What part of the target does the binder cover? It sits on a mixed patch built from helices, strands and loops, where greasy side chains lie among charged ones and a pair of glycines leaves backbone exposed. The target is the nucleoid-associated protein BWX81_00619 from Spirochaetota, possibly only one domain of it. The binder is a nanobody, a single antibody domain that makes its contacts mainly through three loops, CDR1, CDR2 and CDR3.

Structures and outcomes alike are computed, not measured: each binding effect is read from a predicted complex and how good its interface looks.

The target sequence is: MDLSNIFDMLKNPQALKMQAEEMQRKINAIRATGQAGGGMVKITLSGNMELLECLISPELSDIKDIPLLQDLIRAAHHDAAEKIKEAIQKEFAGSLGEFSTGIPFGNFPGNFKGTEV

The starting nanobody, and the first working design, is: QVQLVESGGGLVQAGGSLRLSCAASGFTGRIFFMAWYRQAPGKEREWVAAINLIISSTKYADSVKGRFTISRDNAKNTVYLQMNSLKPEDTAVYYCYVESFETYWGQGTQVTVSA

The predicted pose of the binder on its target:
Amino acid sequence: MDLSNIFDMLKNPQALKMQAEEMQRKINAIRATGQAGGGMVKITLSGNMELLECLISPELSDIKDIPLLQDLIRAAHHDAAEKIKEAIQKEFAGSLGEFSTGIPFGNFPGNFKGTEV
Amino acid sequence: QVQLVESGGGLVQAGGSLRLSCAASGFTGRIFFMAWYRQAPGKEREWVAAINLIISSTKYADSVKGRFTISRDNAKNTVYLQMNSLKPEDTAVYYCYVESFETYWGQGTQVTVSA
Repeated sequence: MDLSNIFDMLKNPQALKMQAEEMQRKINAIRATGQAGGGMVKITLSGNMELLECLISPELSDIKDIPLLQDLIRAAHHDAAEKIKEAIQKEFAGSLGEFSTGIPFGNFPGNFKGTEV
Repeated sequence: QVQLVESGGGLVQAGGSLRLSCAASGFTGRIFFMAWYRQAPGKEREWVAAINLIISSTKYADSVKGRFTISRDNAKNTVYLQMNSLKPEDTAVYYCYVESFETYWGQGTQVTVSA
């Protein structure tokens, strides 16, 4: 009669909750910085996609083209978000494989933004 | 659909010149940044030259300063790399890189500099 082991696992919702909280804590600790315009705008996101920092180069201090600045911010945010998704995938590749089938990580175009210039 | 079409690669003797071009098409937003990278066999991809279209500035890797010139044809969304005084160590696949809302890489064009 080994049903007790199975029932103990099924009746232990606290262990499942603690595992979920641990995963969320690891995700929240992830940071990534995206950039646009050769680094003229930099955005740092957390693993829960919170905007932690938006840095605008002093070289743009006299910018009059506000739509251009808006485009740069959107692009830097996009870059940061893609890096966050990649970091989450790498952190949980084995365990997230079963959950990540619904996450659009596979939508990366295969282009890679890895330059500082 | 976004396309990057590289051309101008080939075989050249040391001391010779080549002009690479990269024609960018299909972009719906602004292009912020255009660059050339290269990768020699067994080495990591390295940047060579870049043009920042926001502030109209250019930058070069130390290994190519004074020999290479990056430029752009605004009317055609085409970036060029004029390569002068070529050396055997310039032998590599050269890649076009374009930053818009997303980033894009060309397929690469081979440059071979013989002694």

Which residues meet at the start? Numbers run sequentially along each chain. Binder Arg30 and Phe32 in CDR1 lie against target Asp65, Leu68, Asp71, Leu72 and Ala75. Asn52, Ile54 and Ile55 in CDR2 face target Gly37, Met40 and Leu72. In CDR3, Glu99 meets the strand and glycines at Ala36 to Gly38, while Phe101 and Glu102 reach target Arg74, Ala75 and His78.

### E102D with T103I

What happens if CDR3 gets a shorter acid and a greasier neighbor? Glu102 hydrogen-bonds to and packs against target His78, while Thr103 only grazes target Lys113. The predicted effect of the two substitutions is neutral, so the working design stays. Asp102 keeps the hydrogen bond to His78, and Ile103 finds no lasting partner. Keeping the acid probably preserves most of what this corner offers.

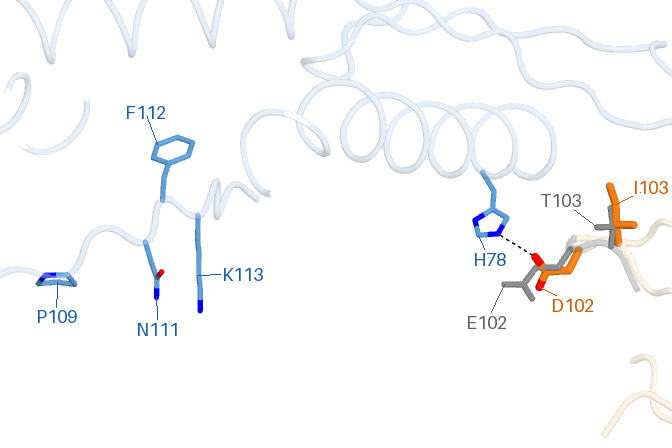
Binder substitutions E102D and T103I, old side chains gray and new ones orange, near target His78, Pro109, Asn111, Phe112 and Lys113 in blue. Throughout, dashed lines are the polar contacts of just the one model drawn; the description keeps to bonds found in a majority of the models.

### E102D alone

Does the shorter acid behave the same by itself? Glu102 again starts with its hydrogen bond and packing at target His78. The modelled interaction is essentially unchanged, and the working design stays. Yet Asp102 now has only a marginal contact with His78. That suggests the original hydrogen bond adds little to the prediction.

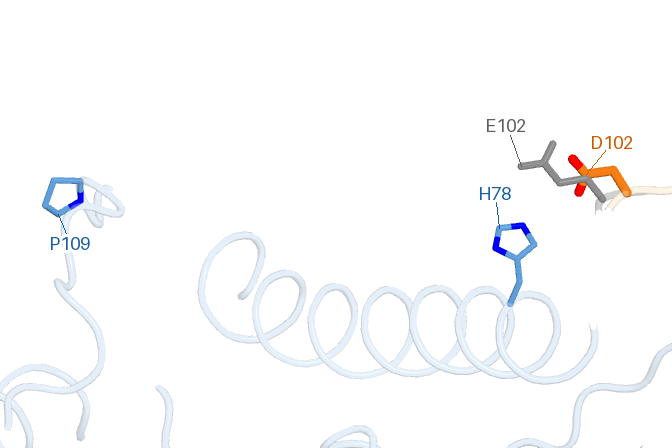
Binder substitution E102D near target His78 and Pro109.

### E99M

Can a greasy side chain replace the acid at position 99? Glu99 packs against target Ala36 and hydrogen-bonds to the backbone of target Gly37 and Gly38. The substitution is computed to be unfavorable, and the working design is kept. No reliable placement emerges for Met99. Methionine is similar in length but cannot make those hydrogen bonds, which probably matters beside exposed backbone.

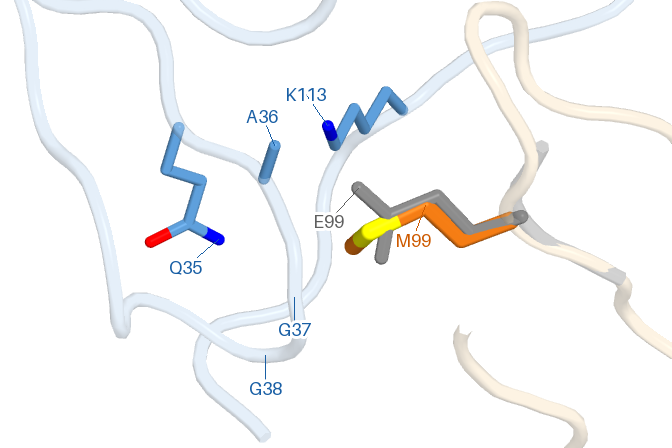
Binder substitution E99M, laid onto the earlier design's pose, near target Gln35, Ala36, Gly37, Gly38 and Lys113.

### F101L

Is a smaller greasy side chain enough at position 101? Phe101 packs on target Arg74, Ala75 and His78. The modelled interaction gets weaker with leucine, so the variant is dropped. The model gives no dependable position for Leu101. Leucine lacks the broad, flat ring of phenylalanine, and that loss of aromatic surface is a likely reason.

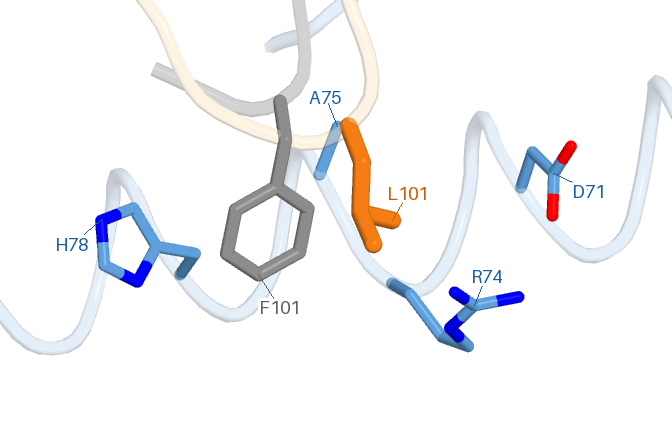
Binder substitution F101L near target Asp71, Arg74, Ala75 and His78.

### Y104F

Does the hydroxyl of Tyr104 do anything for the interface? Tyr104 has no steady contact with the target. Removing the hydroxyl is predicted to make no real difference, and the working design remains. Phe104 has no steady contact either, though binder Phe32 loses its packing on target Ala75. A position that does not touch the target plausibly has little direct say.

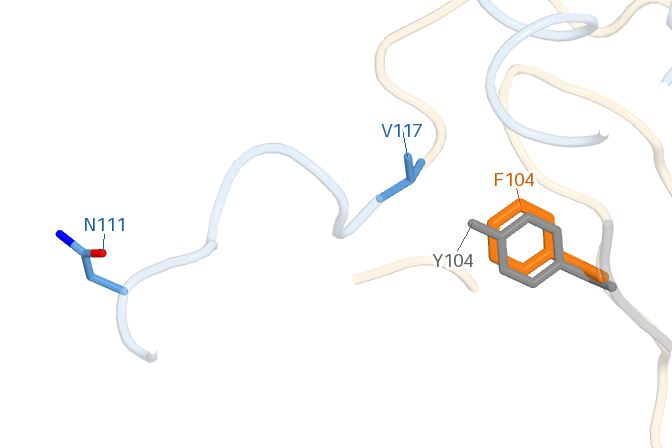
Binder substitution Y104F near target Asn111 and Val117.

### N52T

Can another polar side chain stand in for Asn52? Asn52 hydrogen-bonds to the backbone of target Gly37. The predicted effect is strongly negative, and the variant is discarded. Thr52 has no trustworthy placement. Threonine is polar too, but shorter and without the amide, so it may not replace that hydrogen bond.

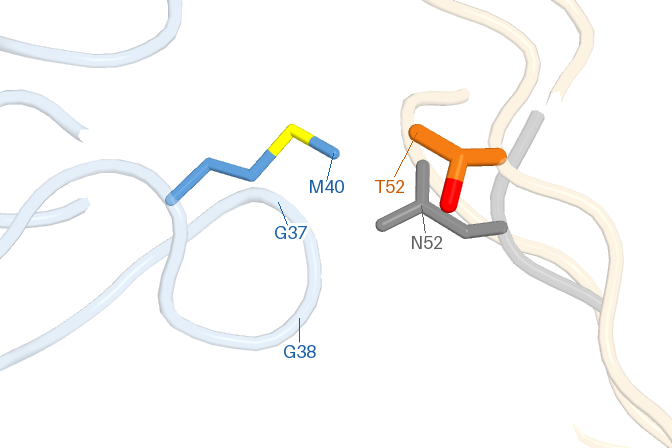
Binder substitution N52T near target Gly37, Gly38 and Met40.

### R30P

What if the positive charge in CDR1 gives way to a rigid, uncharged residue? Arg30 forms salt bridges with target Asp65 and Asp71 and packs on target Leu68. The modelled interaction becomes far weaker, leaving the working design in place. Pro30 cannot be placed with confidence. Proline carries no charge to pair with the two acids, which probably explains much of the loss.

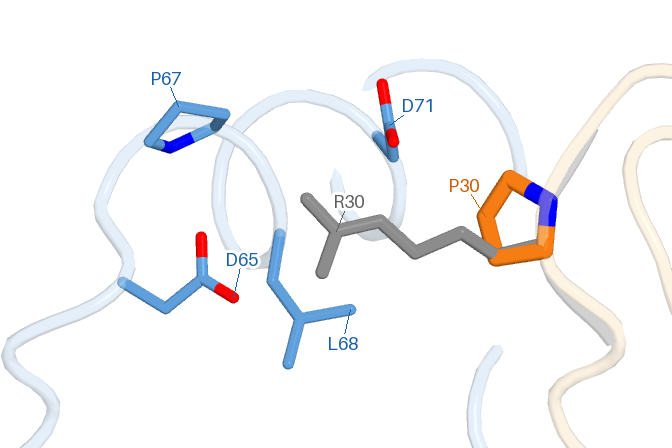
Binder substitution R30P, laid onto the earlier design's pose, near target Asp65, Pro67, Leu68 and Asp71.

### E102L with T103D

What if position 102 turns greasy while its neighbor takes on the negative charge? Glu102 bonds to and packs on target His78, and Thr103 just brushes target Lys113. Together these substitutions are computed to be favorable, and the variant becomes the working design. Leu102 still packs on His78 but loses the hydrogen bond, Asp103 makes no steady contact, and Phe32 loses its packing on target Ala75. The contacts do not explain the gain, and neither substitution can claim it alone.

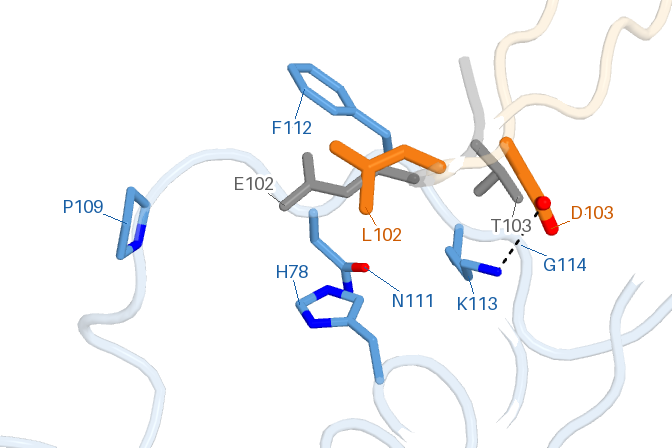
Binder substitutions E102L and T103D near target His78, Pro109, Asn111, Phe112, Lys113 and Gly114.

### F33L

Does CDR1 need an aromatic ring at position 33? Phe33 packs on target Gly38. The predicted effect of leucine here is positive, so F33L is carried forward. Leu33 makes only slight contact with Gly38. Elsewhere, Phe32 regains target Ala75, while Arg30 loses its salt bridge with target Asp71. One possible reading is that a smaller side chain suits the space beside a glycine, but the contacts show both gains and losses.

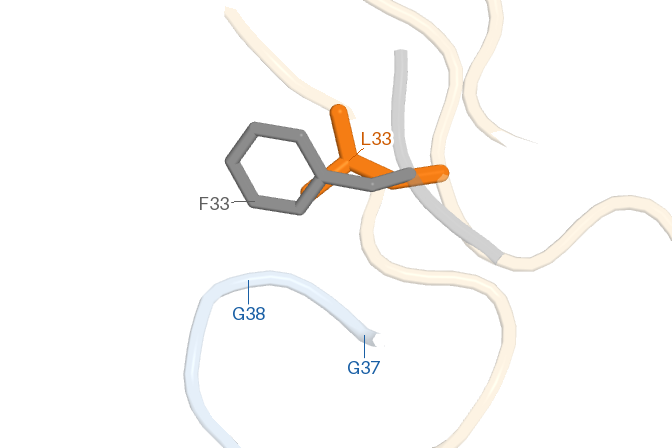
Binder substitution F33L near target Gly37 and Gly38.

### D103R

What follows from reversing the charge at position 103? In the working design, Asp103 lightly touches target Phe112. The predicted balance barely moves, so Asp103 stays. Arg103 gains plenty: a hydrogen bond to the backbone of target Gln35, plus packing and a salt bridge with target Asp79. It also lies close to target Lys83, and repulsion between these like charges may offset the gains.

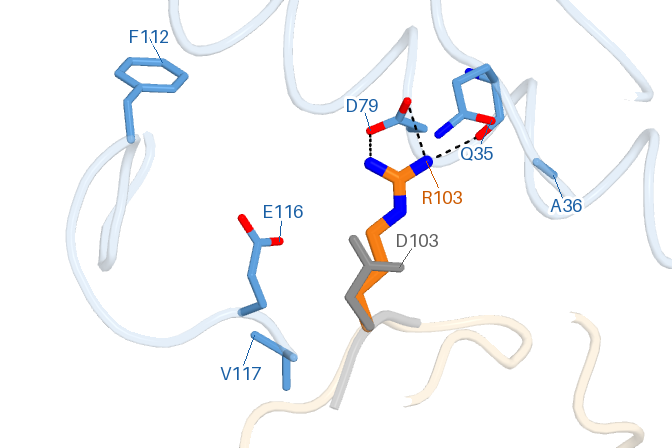
Binder substitution D103R near target Gln35, Ala36, Asp79, Phe112, Glu116 and Val117.

### E99D with F101Q

Can CDR3 take a shorter acid and a polar, non-aromatic side chain together? Glu99 packs on target Ala36 and bonds to the backbone of Gly37 and Gly38; Phe101 packs on target Arg74, Ala75 and His78. The pair is computed to be highly unfavorable, and neither is kept. Neither new side chain settles into a believable position. Losing the ring at 101 is a likely contributor, but the pair leaves the share of E99D unknown.

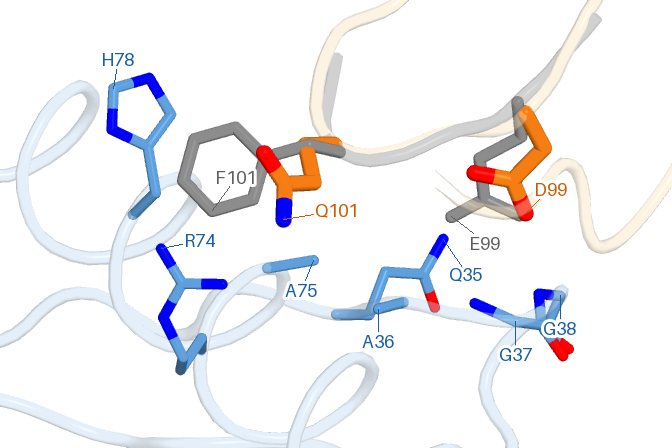
Binder substitutions E99D and F101Q, laid onto the earlier design's pose, near target Gln35, Ala36, Gly37, Gly38, Arg74, Ala75 and His78.

### I54V

Does trimming one carbon from Ile54 matter? Ile54 packs on target Gly37 and Leu72. The modelled interaction gets stronger, and Val54 joins the working design. Valine keeps Leu72 and packs on target Met40 instead of Gly37. A slightly smaller greasy side chain may simply fit this nonpolar spot better.

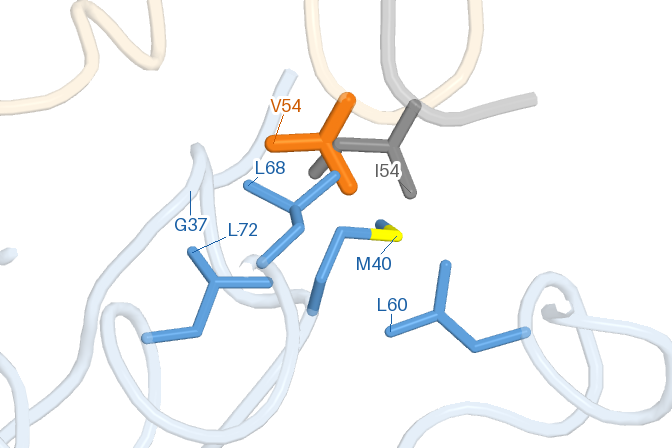
Binder substitution I54V near target Gly37, Met40, Leu60, Leu68 and Leu72.

### F101N

What if position 101 becomes small and polar? Phe101 packs on target Arg74, Ala75 and His78, and its backbone hydrogen-bonds to target Lys113. The predicted effect is negative, so Phe101 remains. Asn101 keeps no steady contact with the target. Asparagine offers neither the size nor the aromatic surface to replace that packing, a likely cause of the loss.

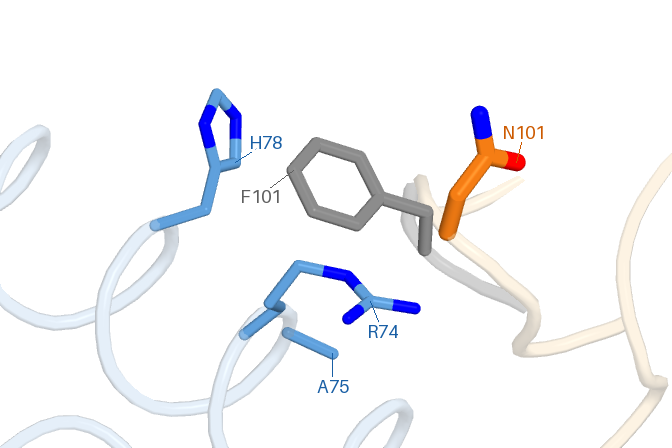
Binder substitution F101N near target Arg74, Ala75 and His78.

### V54P with Y97R

Can proline replace Val54 while arginine replaces Tyr97? Val54 packs on target Met40 and Leu72; Tyr97 only skims target Lys113. Combined, they are computed to be unfavorable, and the working design holds. Pro54 packs on Met40 and Leu68, while Arg97 has a faint contact with target Gln35. These modest shifts do not account for the loss, nor show which substitution causes it.

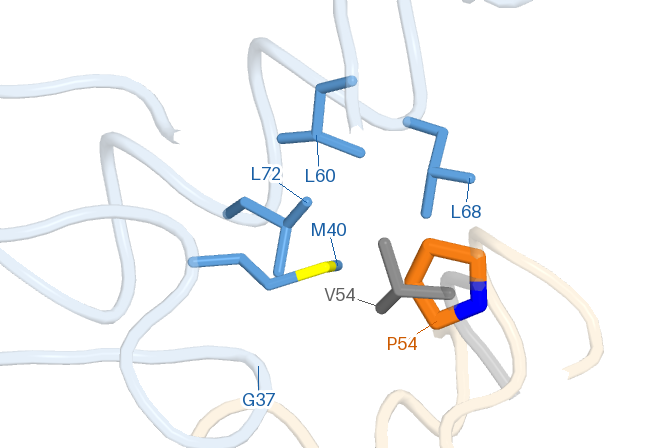
Binder substitution V54P, from the variant that also carries Y97R, near target Gly37, Met40, Leu60, Leu68 and Leu72.

### I55Y

Would a large aromatic side chain reach more of the target from position 55? Ile55 packs on target Met40 and Glu59. The modelled interaction gets much weaker, and Ile55 is retained. Oddly, Tyr55 keeps both contacts and adds a hydrogen bond to the backbone of target Val117, while binder Arg45 and Trp105 newly pack on target Phe112. The extra contacts do not explain the drop; tyrosine's bulk may carry a cost they do not reveal.

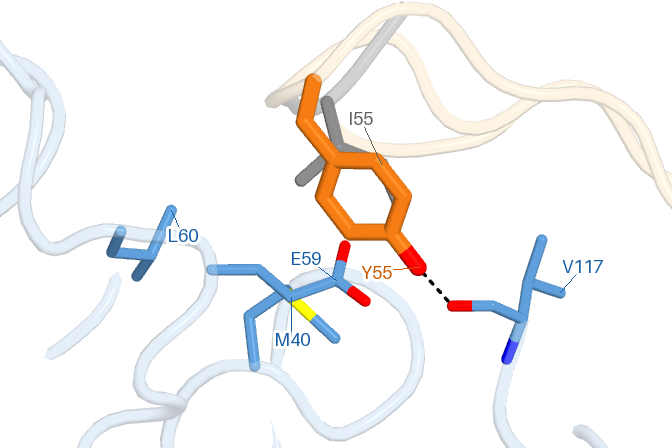
Binder substitution I55Y near target Met40, Glu59, Leu60 and Val117.

### Y97P

How much depends on Tyr97, given its light touch on target Lys113? Here proline replaces it alone. The predicted effect is severely negative, so Tyr97 stays. Pro97 has no dependable pose. So slight a contact can hardly explain such a loss; proline's rigidity may instead disturb the shape of CDR3.

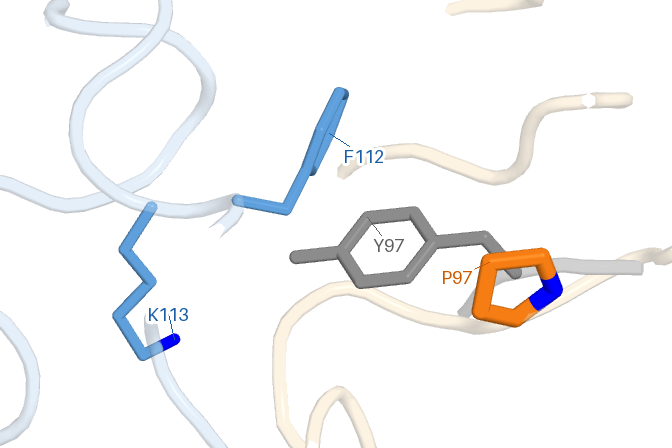
Binder substitution Y97P, laid onto the earlier design's pose, near target Phe112 and Lys113.

### F101Y

Is a different aromatic residue acceptable at position 101? Phe101 packs on target Arg74, Ala75 and His78, with a backbone hydrogen bond to Lys113. The prediction comes out level, and the working design is unchanged. Tyr101 keeps all the packing and gains a hydrogen bond to His78, but the backbone bond to Lys113 disappears. Retaining the aromatic ring probably preserves most of the interaction.

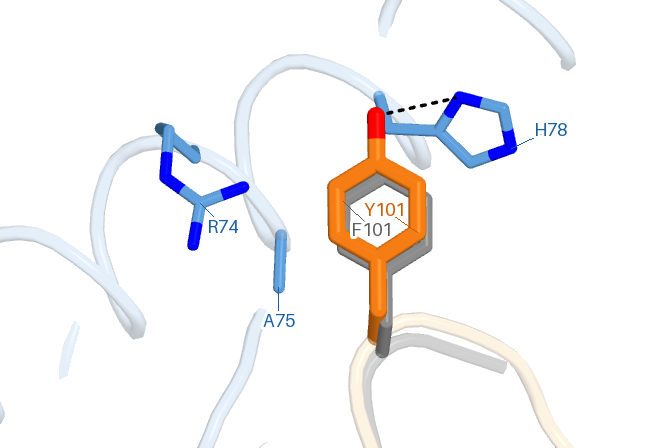
Binder substitution F101Y near target Arg74, Ala75 and His78.

### F32L

Can leucine cover the ground held by Phe32? Phe32 packs on target Ala36, Gly37, Leu68, Asp71, Leu72 and Ala75. The substitution is computed to be unfavorable, and Phe32 is kept. Leu32 packs only on Leu72, and binder Glu99 loses its hydrogen bond to the backbone of target Gly38. Leucine is smaller and not aromatic, so it likely covers too little of this broad surface.

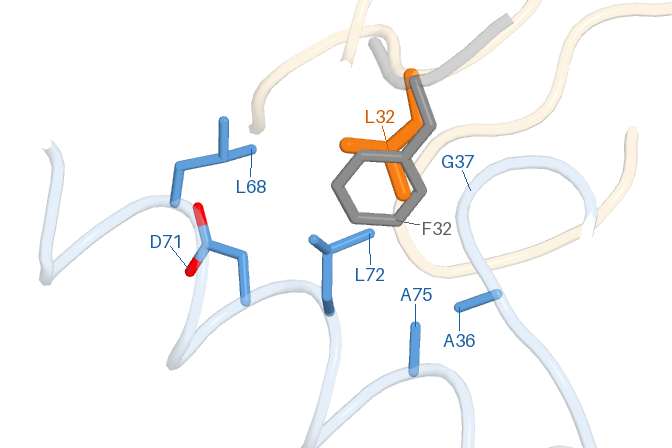
Binder substitution F32L near target Ala36, Gly37, Leu68, Asp71, Leu72 and Ala75.

### F32R

What if the same position carries a long, positive side chain? Phe32 again starts with its six target neighbors, from Ala36 to Ala75. The modelled interaction weakens drastically, and the variant is rejected. Arg32 lacks a convincing placement. Although Asp71 is nearby, most of this surface is nonpolar and probably a poor home for a charge.

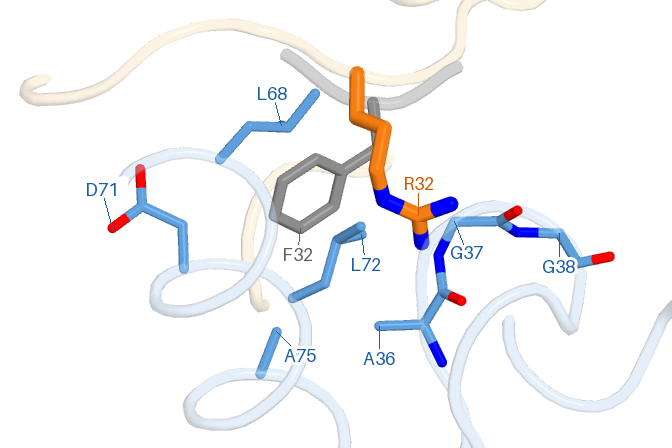
Binder substitution F32R, laid onto the earlier design's pose, near target Ala36, Gly37, Gly38, Leu68, Asp71, Leu72 and Ala75.

### The design that remains

Which design comes out best? It is the starting nanobody with F33L, I54V, E102L and T103D, predicted to be a large improvement over the start, with moderate confidence in its interface. In this model Glu99 and Asp103 both form salt bridges with target Lys113.

The final sequence is: QVQLVESGGGLVQAGGSLRLSCAASGFTGRIFLMAWYRQAPGKEREWVAAINLVISSTKYADSVKGRFTISRDNAKNTVYLQMNSLKPEDTAVYYCYVESFLDYWGQGTQVTVSA

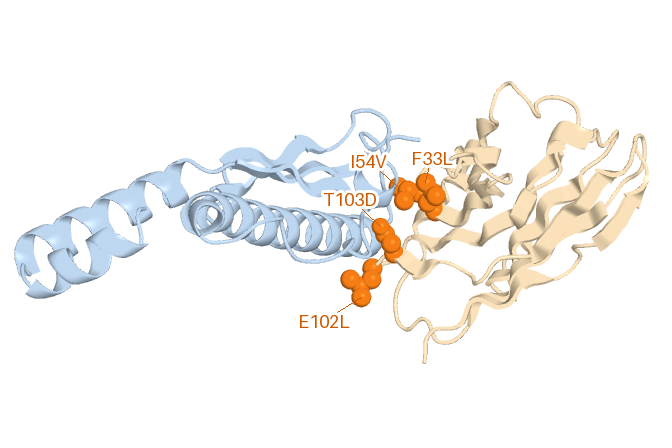
The whole final complex, target pale blue and binder pale orange, with the side chains that differ from the start as orange spheres.

### What this target wants from a binder

Which positions carry the interface? The predictions favor a broad aromatic at 32, over the nonpolar helix surface, and another at 101, beside Arg74, Ala75 and His78. Phenylalanine and tyrosine are about equal at 101, while smaller or polar replacements do worse.

Where does polarity help? Arg30 suits the acidic side of the site, especially Asp65. Asn52 and Glu99 suit the exposed glycine backbone; threonine fails to replace the first in the model, and methionine the second. Whether aspartate could serve at 99 is untested on its own.

Where is modest size preferred? Leucine is favored over phenylalanine at 33 and valine over isoleucine at 54, while isoleucine at 55 is better left than enlarged to tyrosine. Leucine at 102 and aspartate at 103 are favored as a pair, with their separate shares unknown.

What is best avoided? The predictions speak against a charge at 32, proline at 30 or 97, and judging a substitution by its number of new contacts: D103R and I55Y both add some without a predicted gain.